# Nanobody variants against a Roseburia anti-sigma factor antagonist

Target, an anti-sigma factor antagonist from Roseburia: MEAAYRKEADCMIVPMPREVDHHVAGNMSREIDLLAESWHVHRIVFDFAGTDFMDSSGIGILIGRKKTMDMHAGKVTAVNLGERVYKIFEKSGLFQIISLEEEEK

Starting nanobody, numbered sequentially along the chain: EVQLVESGGGLVQPGGSLTLSCAASGSTISTYLMAWYRQAPGKKRELVAGIFPDGLTYYMDSVKGRFTISRDNAKNSVYLQMNSLRAEDTAVYYCAALNIDNPDDLYWGQGTLVTVSS

Backbone model:
Amino acid sequence: MEAAYRKEADCMIVPMPREVDHHVAGNMSREIDLLAESWHVHRIVFDFAGTDFMDSSGIGILIGRKKTMDMHAGKVTAVNLGERVYKIFEKSGLFQIISLEEEEK
Amino acid sequence: EVQLVESGGGLVQPGGSLTLSCAASGSTISTYLMAWYRQAPGKKRELVAGIFPDGLTYYMDSVKGRFTISRDNAKNSVYLQMNSLRAEDTAVYYCAALNIDNPDDLYWGQGTLVTVSS
Repeated sequence: MEAAYRKEADCMIVPMPREVDHHVAGNMSREIDLLAESWHVHRIVFDFAGTDFMDSSGIGILIGRKKTMDMHAGKVTAVNLGERVYKIFEKSGLFQIISLEEEEK
Repeated sequence: EVQLVESGGGLVQPGGSLTLSCAASGSTISTYLMAWYRQAPGKKRELVAGIFPDGLTYYMDSVKGRFTISRDNAKNSVYLQMNSLRAEDTAVYYCAALNIDNPDDLYWGQGTLVTVSS
């Protein structure tokens, strides 16, 4: 199944696949970078609603896009994290780097 | 099970440098995400920097350009080079190891104190 990337204003929505691993990470990173540049987005939202598994290659997609967006004063956020993905973000400290949409102040 | 022992903390003047080391034992860390955290008195423990098995690094904004995390898998060790230290960097620094394949497996060192004071 292809990823159905969407643009909403200056925001790019990236639906993450069921398993986010090294098999998909390279292609996804290339596609996201091309579209984010073409669409001139200022925010990338990674949507984990359909994701059951993620490894370090998958996290690398997010980190790499965060580094790119920081150069343009943009943002990277994550939404709809399942329990396993949430635990990985929490224990890796990634919530200090990548914002949740529902983050409390 | 992984045991982590930090070292290299101490008293340093503002603008100075320190290198923190984290020696791991019990298991190899080559497949672990390694990170440094810090906790100042009265504050929450916060991420400083992390490094993935493949060498990808990430940093909190306030330390970017000043701190460098690195790993030496042959020595089963992780390092934090801290340059241009500020009073705000004063904290106990903790090494952490996370097995991403089993994220319940998060291990902490005992901490090493860094004091930045004139």

All structures and binding outcomes here are computed predictions, and none was checked by experiment.

## 1. F52Q and D104F

In the starting binder, Phe52 in CDR2 rested on target Ser56 and Ile59, and Asp104 in CDR3 formed a salt bridge with target Lys87. The double variant was predicted to bind about as well as the start, which remained the running best.

Gln52 hydrogen-bonded to the backbone of target Ser56 and met Ile59 and Ile63, while Phe104 lay against target Arg84 and Lys87. These contacts may have offset the loss of the salt bridge and of some packing elsewhere.

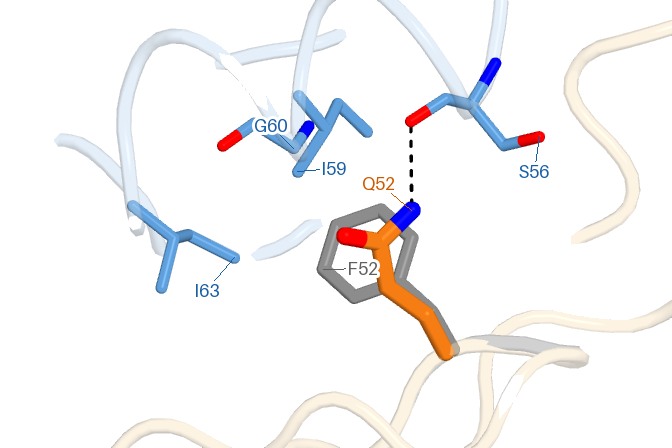
F52Q, with the old side chain in gray, the new one in orange, and target Ser56, Ile59, Gly60 and Ile63 in blue. Each close-up shows one of several predicted models, with close polar atoms joined by dashes; the discussion ignores those that don't recur across predictions.

## 2. I100H and D101A

Binder Ile100 in CDR3 sat against target Asp55, Ser56 and Ile88, and its neighbor Asp101 made a backbone hydrogen bond to target Arg84. With both mutations, predicted binding dropped sharply.

The binder could not be placed reliably on the target. One possibility is that the polar, rigid histidine ring fitted poorly where an aliphatic side chain had been.

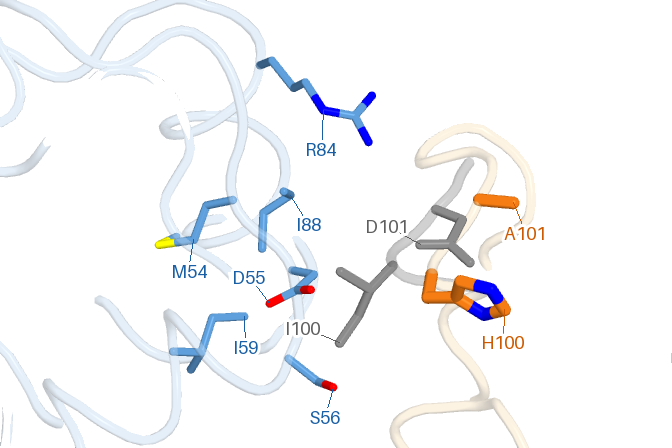
I100H and D101A laid onto the earlier design's pose, near target Asp55, Ser56, Arg84 and Ile88.

## 3. Y59L and L106I

Binder Tyr59 in CDR2 only grazed target Ile97, and Leu106 in CDR3 leaned on target Lys91. The mutations left modelled binding about as it was.

Both new side chains kept the contacts of the old ones. Position 59 probably contributed little directly, and isoleucine could evidently cover the lysine's hydrocarbon stem much as leucine had.

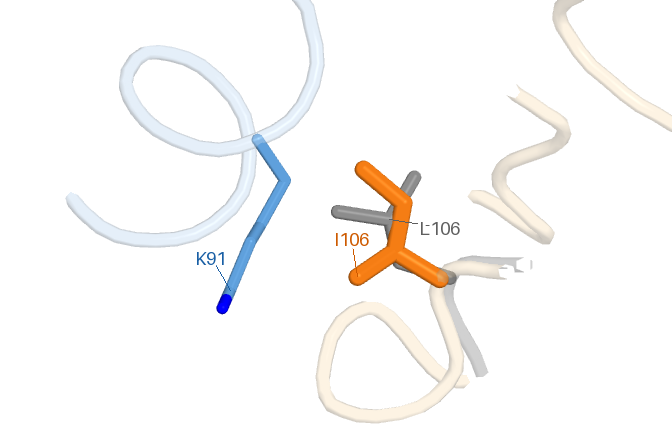
L106I beside target Lys91.

## 4. L98E

Binder Leu98 in CDR3 lay against Lys91 and Ser92, at the end of a target helix. With L98E, the predicted association was strongly disfavored relative to the running best.

No dependable bound arrangement emerged. A likely cost was stripping water from a carboxylate at a site that leucine had covered, which the nearby lysine apparently did not repay.

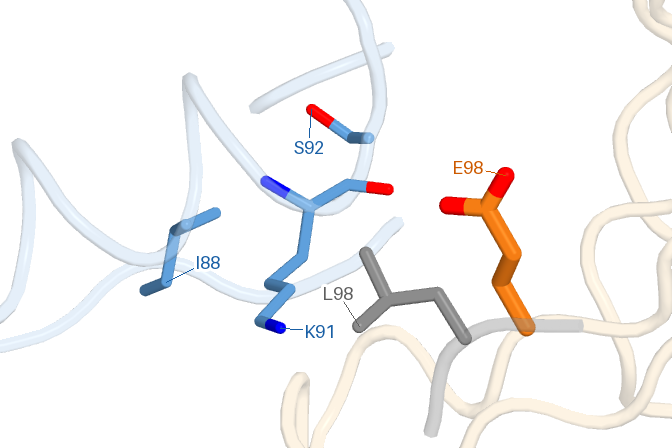
L98E with target Ile88, Lys91 and Ser92.

## 5. L56I

Binder Leu56 in CDR2 made a hydrophobic contact with target Ile63. Set against the running best, the L56I variant was computed to be a roughly equivalent binder and was not kept.

Ile56 met the same residue, suggesting that this spot on the helix accepted either branching pattern.

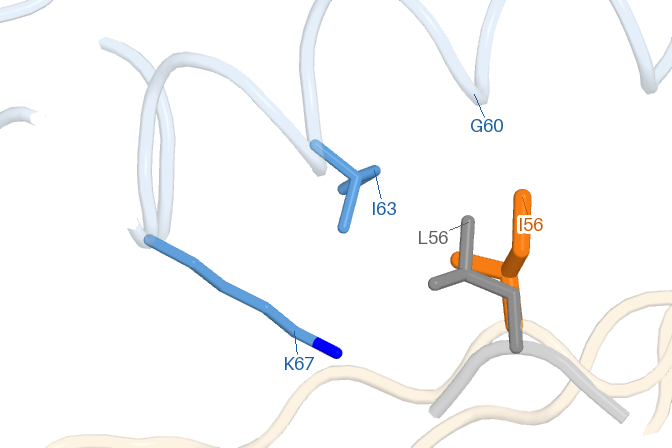
L56I with target Gly60, Ile63 and Lys67.

## 6. I100V and D101A

Binder Ile100 contacted target Asp55, Ser56 and Ile88, while the backbone of binder Asp101 bonded to target Arg84. Given these mutations, predicted binding rose, and the variant became the running best.

Val100 kept the isoleucine's partners and added target Ile59. Ala101 retained the backbone bond and gained target Phe53, although binder Tyr58 lost touch with target Leu94. Smaller, nonpolar side chains may have let CDR3 settle closer, with one less negative charge near target Asp55. Neither mutation was tested alone, but variant 2 also carried D101A, so the predictions clearly preferred valine to histidine at position 100.

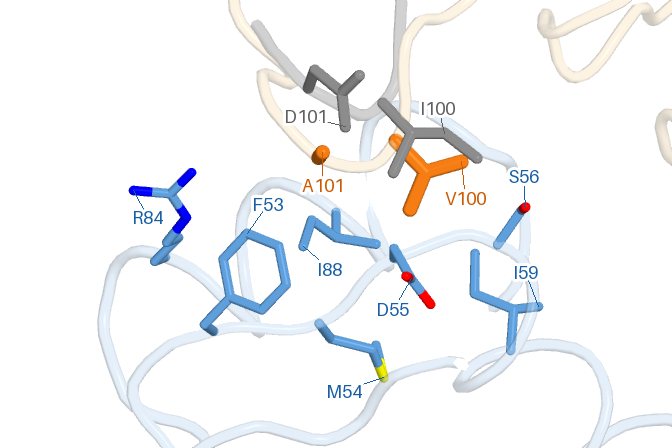
I100V and D101A with target Phe53, Asp55, Ser56, Ile59, Arg84 and Ile88.

## 7. T57Q and L106V

Binder Thr57 in CDR2 hydrogen-bonded through its backbone to target Lys67, and binder Leu106 rested on target Lys91. Together the mutations weakened predicted binding.

Gln57 lost that bond and only brushed target Ile63, whereas Val106 still reached target Lys91. Replacing the beta-branched threonine may have shifted the backbone, though the shorter side chain at 106 could also have contributed.

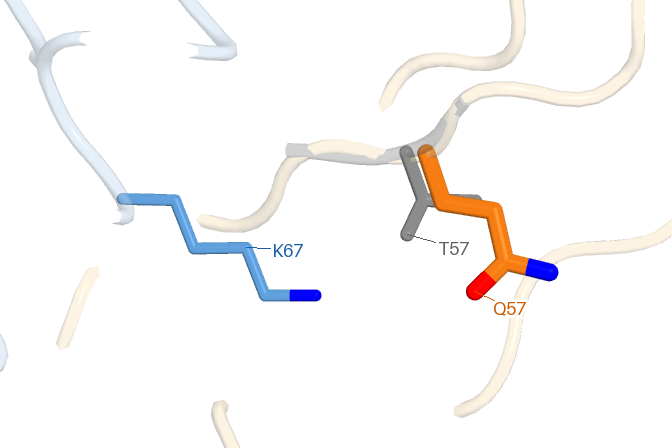
T57Q beside target Lys67.

## 8. Y58N and N102Y

Binder Tyr58 in CDR2 lay against target Ile63 and Ile97 and hydrogen-bonded to the backbone of target Ser92. Binder Asn102 in CDR3 had only a marginal contact with target Arg84. For the double variant, modelled association was heavily disfavored relative to the running best.

The complex was too uncertain for contacts to be read. Asparagine lacks the reach and hydrophobic surface of tyrosine, which is a plausible cause, but the added bulk at 102 could not be excluded.

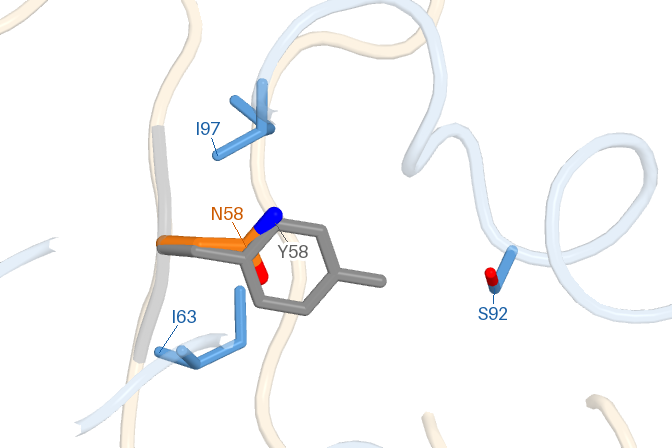
Y58N laid onto the earlier design's pose, with target Ile63, Ser92 and Ile97.

## 9. P103G

Binder Pro103 in CDR3 sat on Lys87 and Ile88 of a target helix. The P103G variant was predicted to be a much weaker binder than the running best.

Gly103 made a backbone hydrogen bond to target Lys91, but the ring's packing was gone. Binder Val100 also lost target Ser56 and Ile59, and binder Ala101 lost target Phe53. This spread suggests that proline held the loop in shape as well as touching the target.

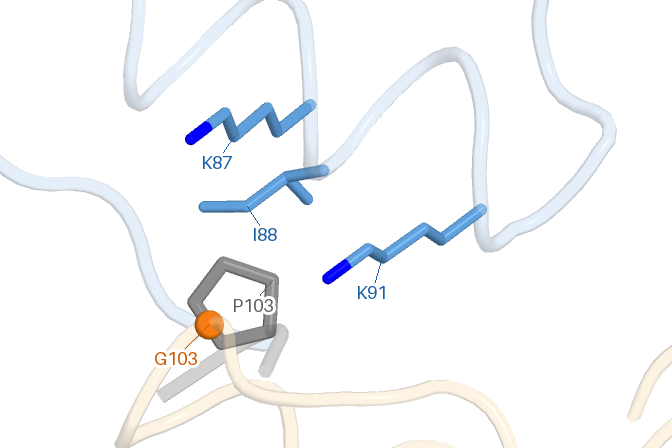
P103G with target Lys87, Ile88 and Lys91.

## 10. P103G and L106V

In the running best, Pro103 covered target Lys87 and Ile88, and Leu106 met target Lys91. With both replaced, computed binding fell steeply.

Gly103 again bonded to target Lys91, and Val106 stayed against that lysine. This time binder Val100 lost target Ile88, and binder Asp104 lost its salt bridge to target Lys87. Both glycine variants thus disturbed neighboring contacts, consistent with a loosened CDR3.

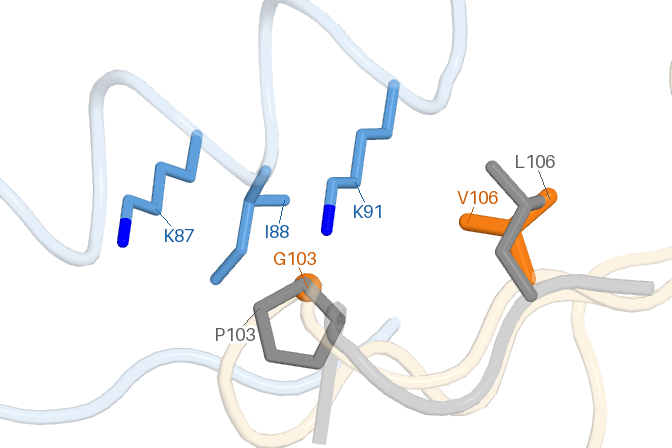
P103G and L106V with target Lys87, Ile88 and Lys91.

## 11. Y59D and L106Y

Binder Tyr59 skimmed target Ile97, and binder Leu106 lay along target Lys91. The mutations strengthened predicted binding, and both were carried forward in a new running best.

Asp59 had no stable target contact, while Tyr106 kept the packing against target Lys91 and added a hydrogen bond to its backbone. Elsewhere, binder Phe52 gained target Gly60, binder Met60 gained target Gln96, and the backbone of binder Pro103 bonded to target Lys91. The salt bridge from binder Lys64 to target Asp70 disappeared. Tyrosine's ability to pack and hydrogen-bond at once offers an explanation, but the two mutations were not separated here.

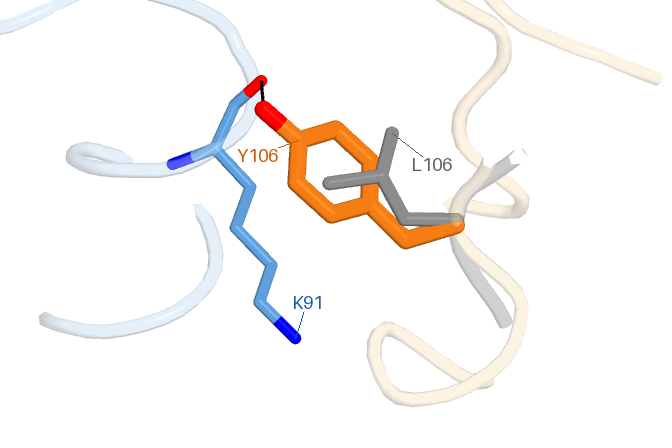
L106Y beside target Lys91.

## 12. L56I

In the new running best, Leu56 made only light contact with target Gly60, Ile63 and Lys67. With L56I, the expected association was on par with that design, which was retained.

Ile56 lightly touched target Ile63 and Lys67, and binder Phe52 lost target Gly60. Exchanging isomers at so loose a contact probably changed little.

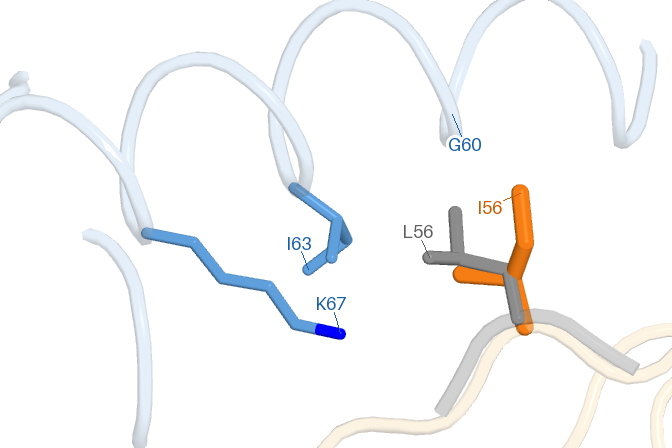
L56I near target Gly60, Ile63 and Lys67.

## 13. D59Y and V100L

Binder Asp59 had no lasting partner, whereas binder Val100 nestled among target Asp55, Ser56, Ile59 and Ile88. Set against the running best, this variant was modelled as a weaker binder.

Tyr59 grazed target Ile97, and Leu100 made only faint contact with target Arg84 and Ile88. Binder Phe52, Thr57 and Ala101 lost their respective contacts with target Gly60, Lys67 and Phe53. Leucine may have been too long for the valine's site, although the reversion at 59 could share responsibility.

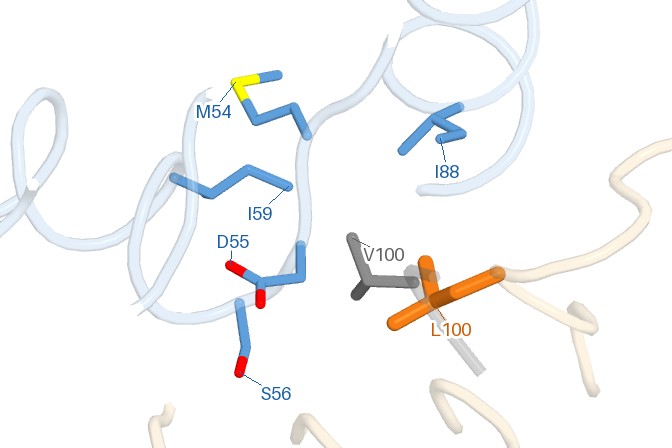
V100L with target Asp55, Ser56, Ile59 and Ile88.

## 14. Y58V and Y106D

Binder Tyr58 spanned target Ile63 and Ile97 and bonded to the backbone of target Ser92. Binder Tyr106 lay against target Lys91 and bonded to its backbone. Given both mutations, predicted binding dropped by a wide margin.

No trustworthy pose was obtained. Each mutation removed a ring and a hydrogen-bonding hydroxyl, so either or both could account for the decline.

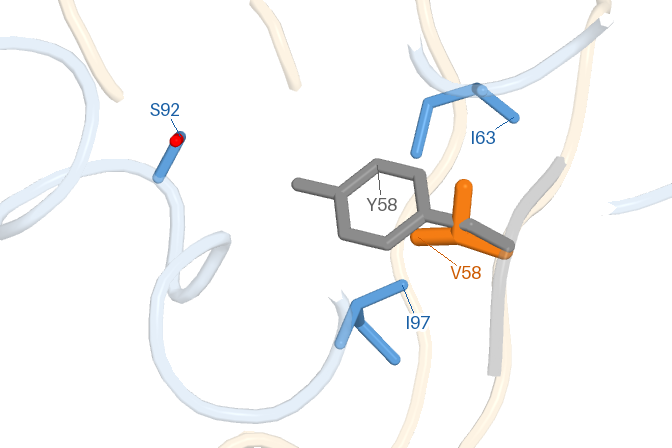
Y58V laid onto the earlier design's pose, with target Ile63, Ser92 and Ile97.

## 15. F52L

Binder Phe52 lay across a target helix, touching Ser56, Ile59, Gly60 and Ile63. F52L greatly strengthened predicted binding, and the variant became the running best.

Leu52 itself contacted only target Ile59, but binder Pro53 now met target Ser56 and binder Leu56 settled against target Gly60. The smaller side chain may have allowed CDR2 as a whole to sit better on the helix, where glycine permits a close approach. The contacts alone did not explain the size of the gain.

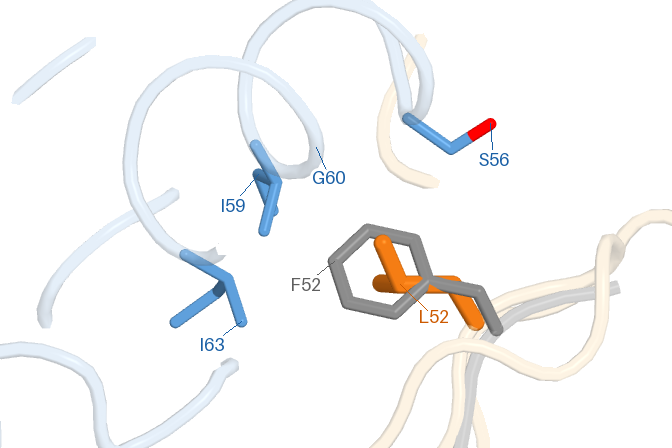
F52L with target Ser56, Ile59, Gly60 and Ile63.

## 16. V100R

Binder Val100 filled the space between target Asp55, Ser56, Ile59 and Ile88. For the binder carrying V100R, computed association was strongly disfavored relative to the running best.

Arg100 only skirted target Asp55 and Ser56, without a salt bridge. Binder Ala101 gained target Asp55 but lost Phe53 and Arg84, and binder Leu33 lost target Ser92. Arginine was probably too large and polar for this site, despite the adjacent acid.

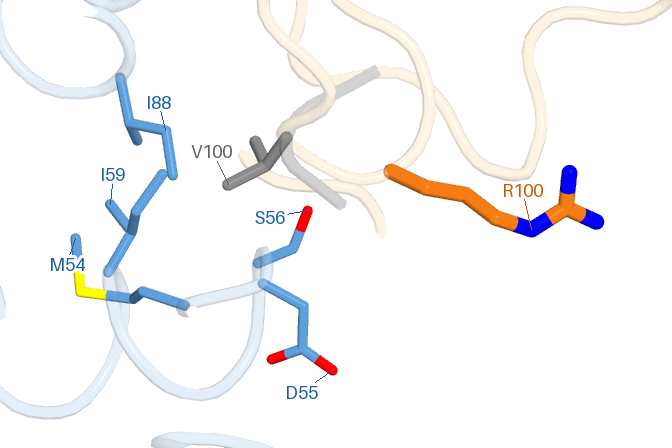
V100R with target Asp55, Ser56, Ile59 and Ile88.

## 17. A101V

Binder Ala101 touched Phe53 in a target loop and made a backbone hydrogen bond to target Arg84. The A101V variant was predicted to bind about as well as the running best and was not kept.

Val101 preserved both interactions and added target Asp55. Binder Leu47 gained packing with target Gln96, while binder Pro103 lost target Arg84. There appeared to be room for a slightly larger side chain, but no net benefit.

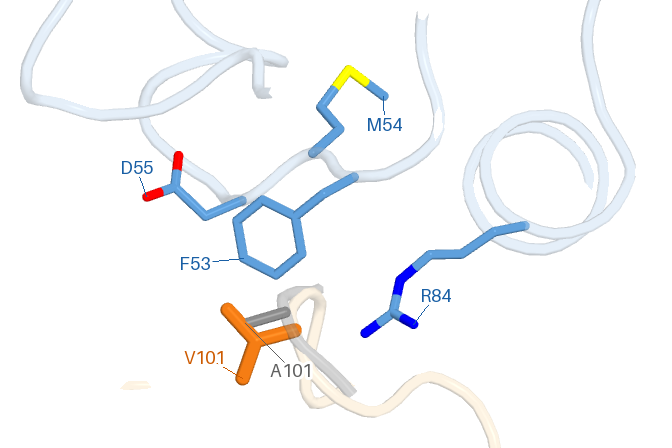
A101V with target Phe53, Met54, Asp55 and Arg84.

## 18. L56I

With Leu52 in place, binder Leu56 rested on target Gly60 and Ile63. Given L56I, modelled binding stayed about level, and leucine was retained.

Ile56 kept only target Ile63. The swap had now been neutral in three backgrounds, suggesting that the exact aliphatic shape mattered little here.

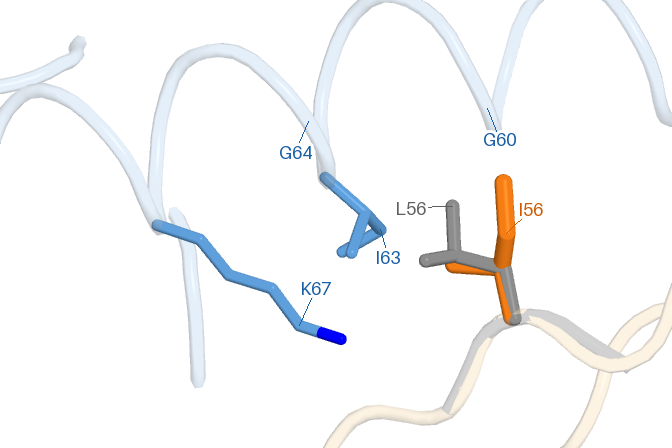
L56I with target Gly60, Ile63, Gly64 and Lys67.

## 19. L98E and A101Y

Binder Leu98 lay against target Lys91 and Ser92, while binder Ala101 met target Phe53 and bonded through its backbone to target Arg84. The pair weakened predicted binding.

Glu98 kept the leucine's partners and hydrogen-bonded to target Ser92. Tyr101 contacted target Phe53 and Asp55 and hydrogen-bonded to the latter, but lost the bond to Arg84. Binder Tyr58 gained target Leu94, whereas binder Leu33 lost target Ser92 and binder Pro103 lost target Arg84 and Ile88. The new bonds may not have repaid the cost of burying a charge and shifting the loop. That fits variant 4, though the effect of A101Y was not isolated.

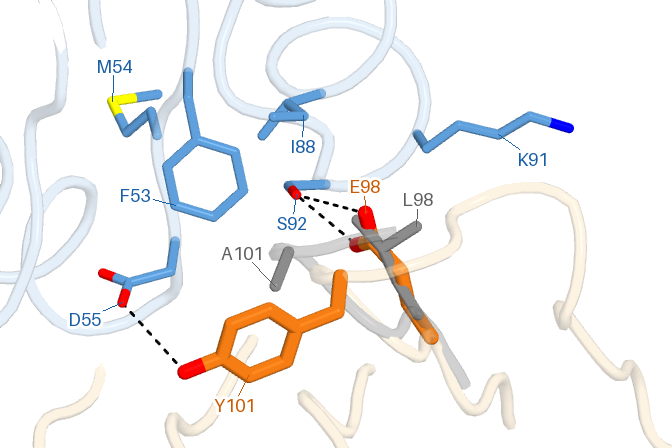
A101Y and L98E with target Phe53, Asp55, Ile88, Lys91 and Ser92.

## The overall best design

Variant 15 ranked highest and was predicted to bind far better than the start. It carried F52L, Y59D, I100V, D101A and L106Y.

Its sequence: EVQLVESGGGLVQPGGSLTLSCAASGSTISTYLMAWYRQAPGKKRELVAGILPDGLTYDMDSVKGRFTISRDNAKNSVYLQMNSLRAEDTAVYYCAALNVANPDDYYWGQGTLVTVSS

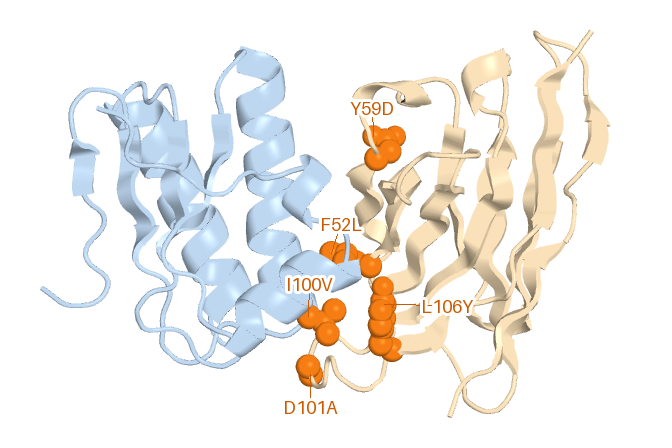
The whole final complex, with the target in pale blue, the binder in pale orange and the side chains that differ from the start as orange spheres.

## What this target wants from a binder

In CDR3, the predictions favored compact nonpolar side chains facing target Phe53, Asp55, Ser56, Ile59 and Ile88: valine at binder position 100, and alanine or valine at 101. They also favored Pro103, probably for loop shape as well as packing. Around target Lys91 and Ser92, the best design used Leu98 and Tyr106, the latter introduced together with Asp59. Binder Asp104 formed salt bridges with target Lys87 and Lys91, although an early double variant tolerated its replacement.

In CDR2, the predictions favored leucine over phenylalanine at 52 and accepted leucine or isoleucine at 56. The best design kept Thr57, whose backbone bonded to target Lys67, and Tyr58, which linked target Ile63, Ile97 and the Ser92 backbone. Binder framework residues Tyr37 and Leu47 also engaged the region around target Gly93, but were never varied.

The predictions argued against glutamate at binder position 98, glycine at 103 and arginine at 100. Variants with histidine or leucine at 100, or without Thr57 or Tyr58, also fared worse, though each carried a second mutation. Adding an opposite charge near target Asp55 or Lys91 did not pay off, and a close fit appeared to matter more than a larger side chain.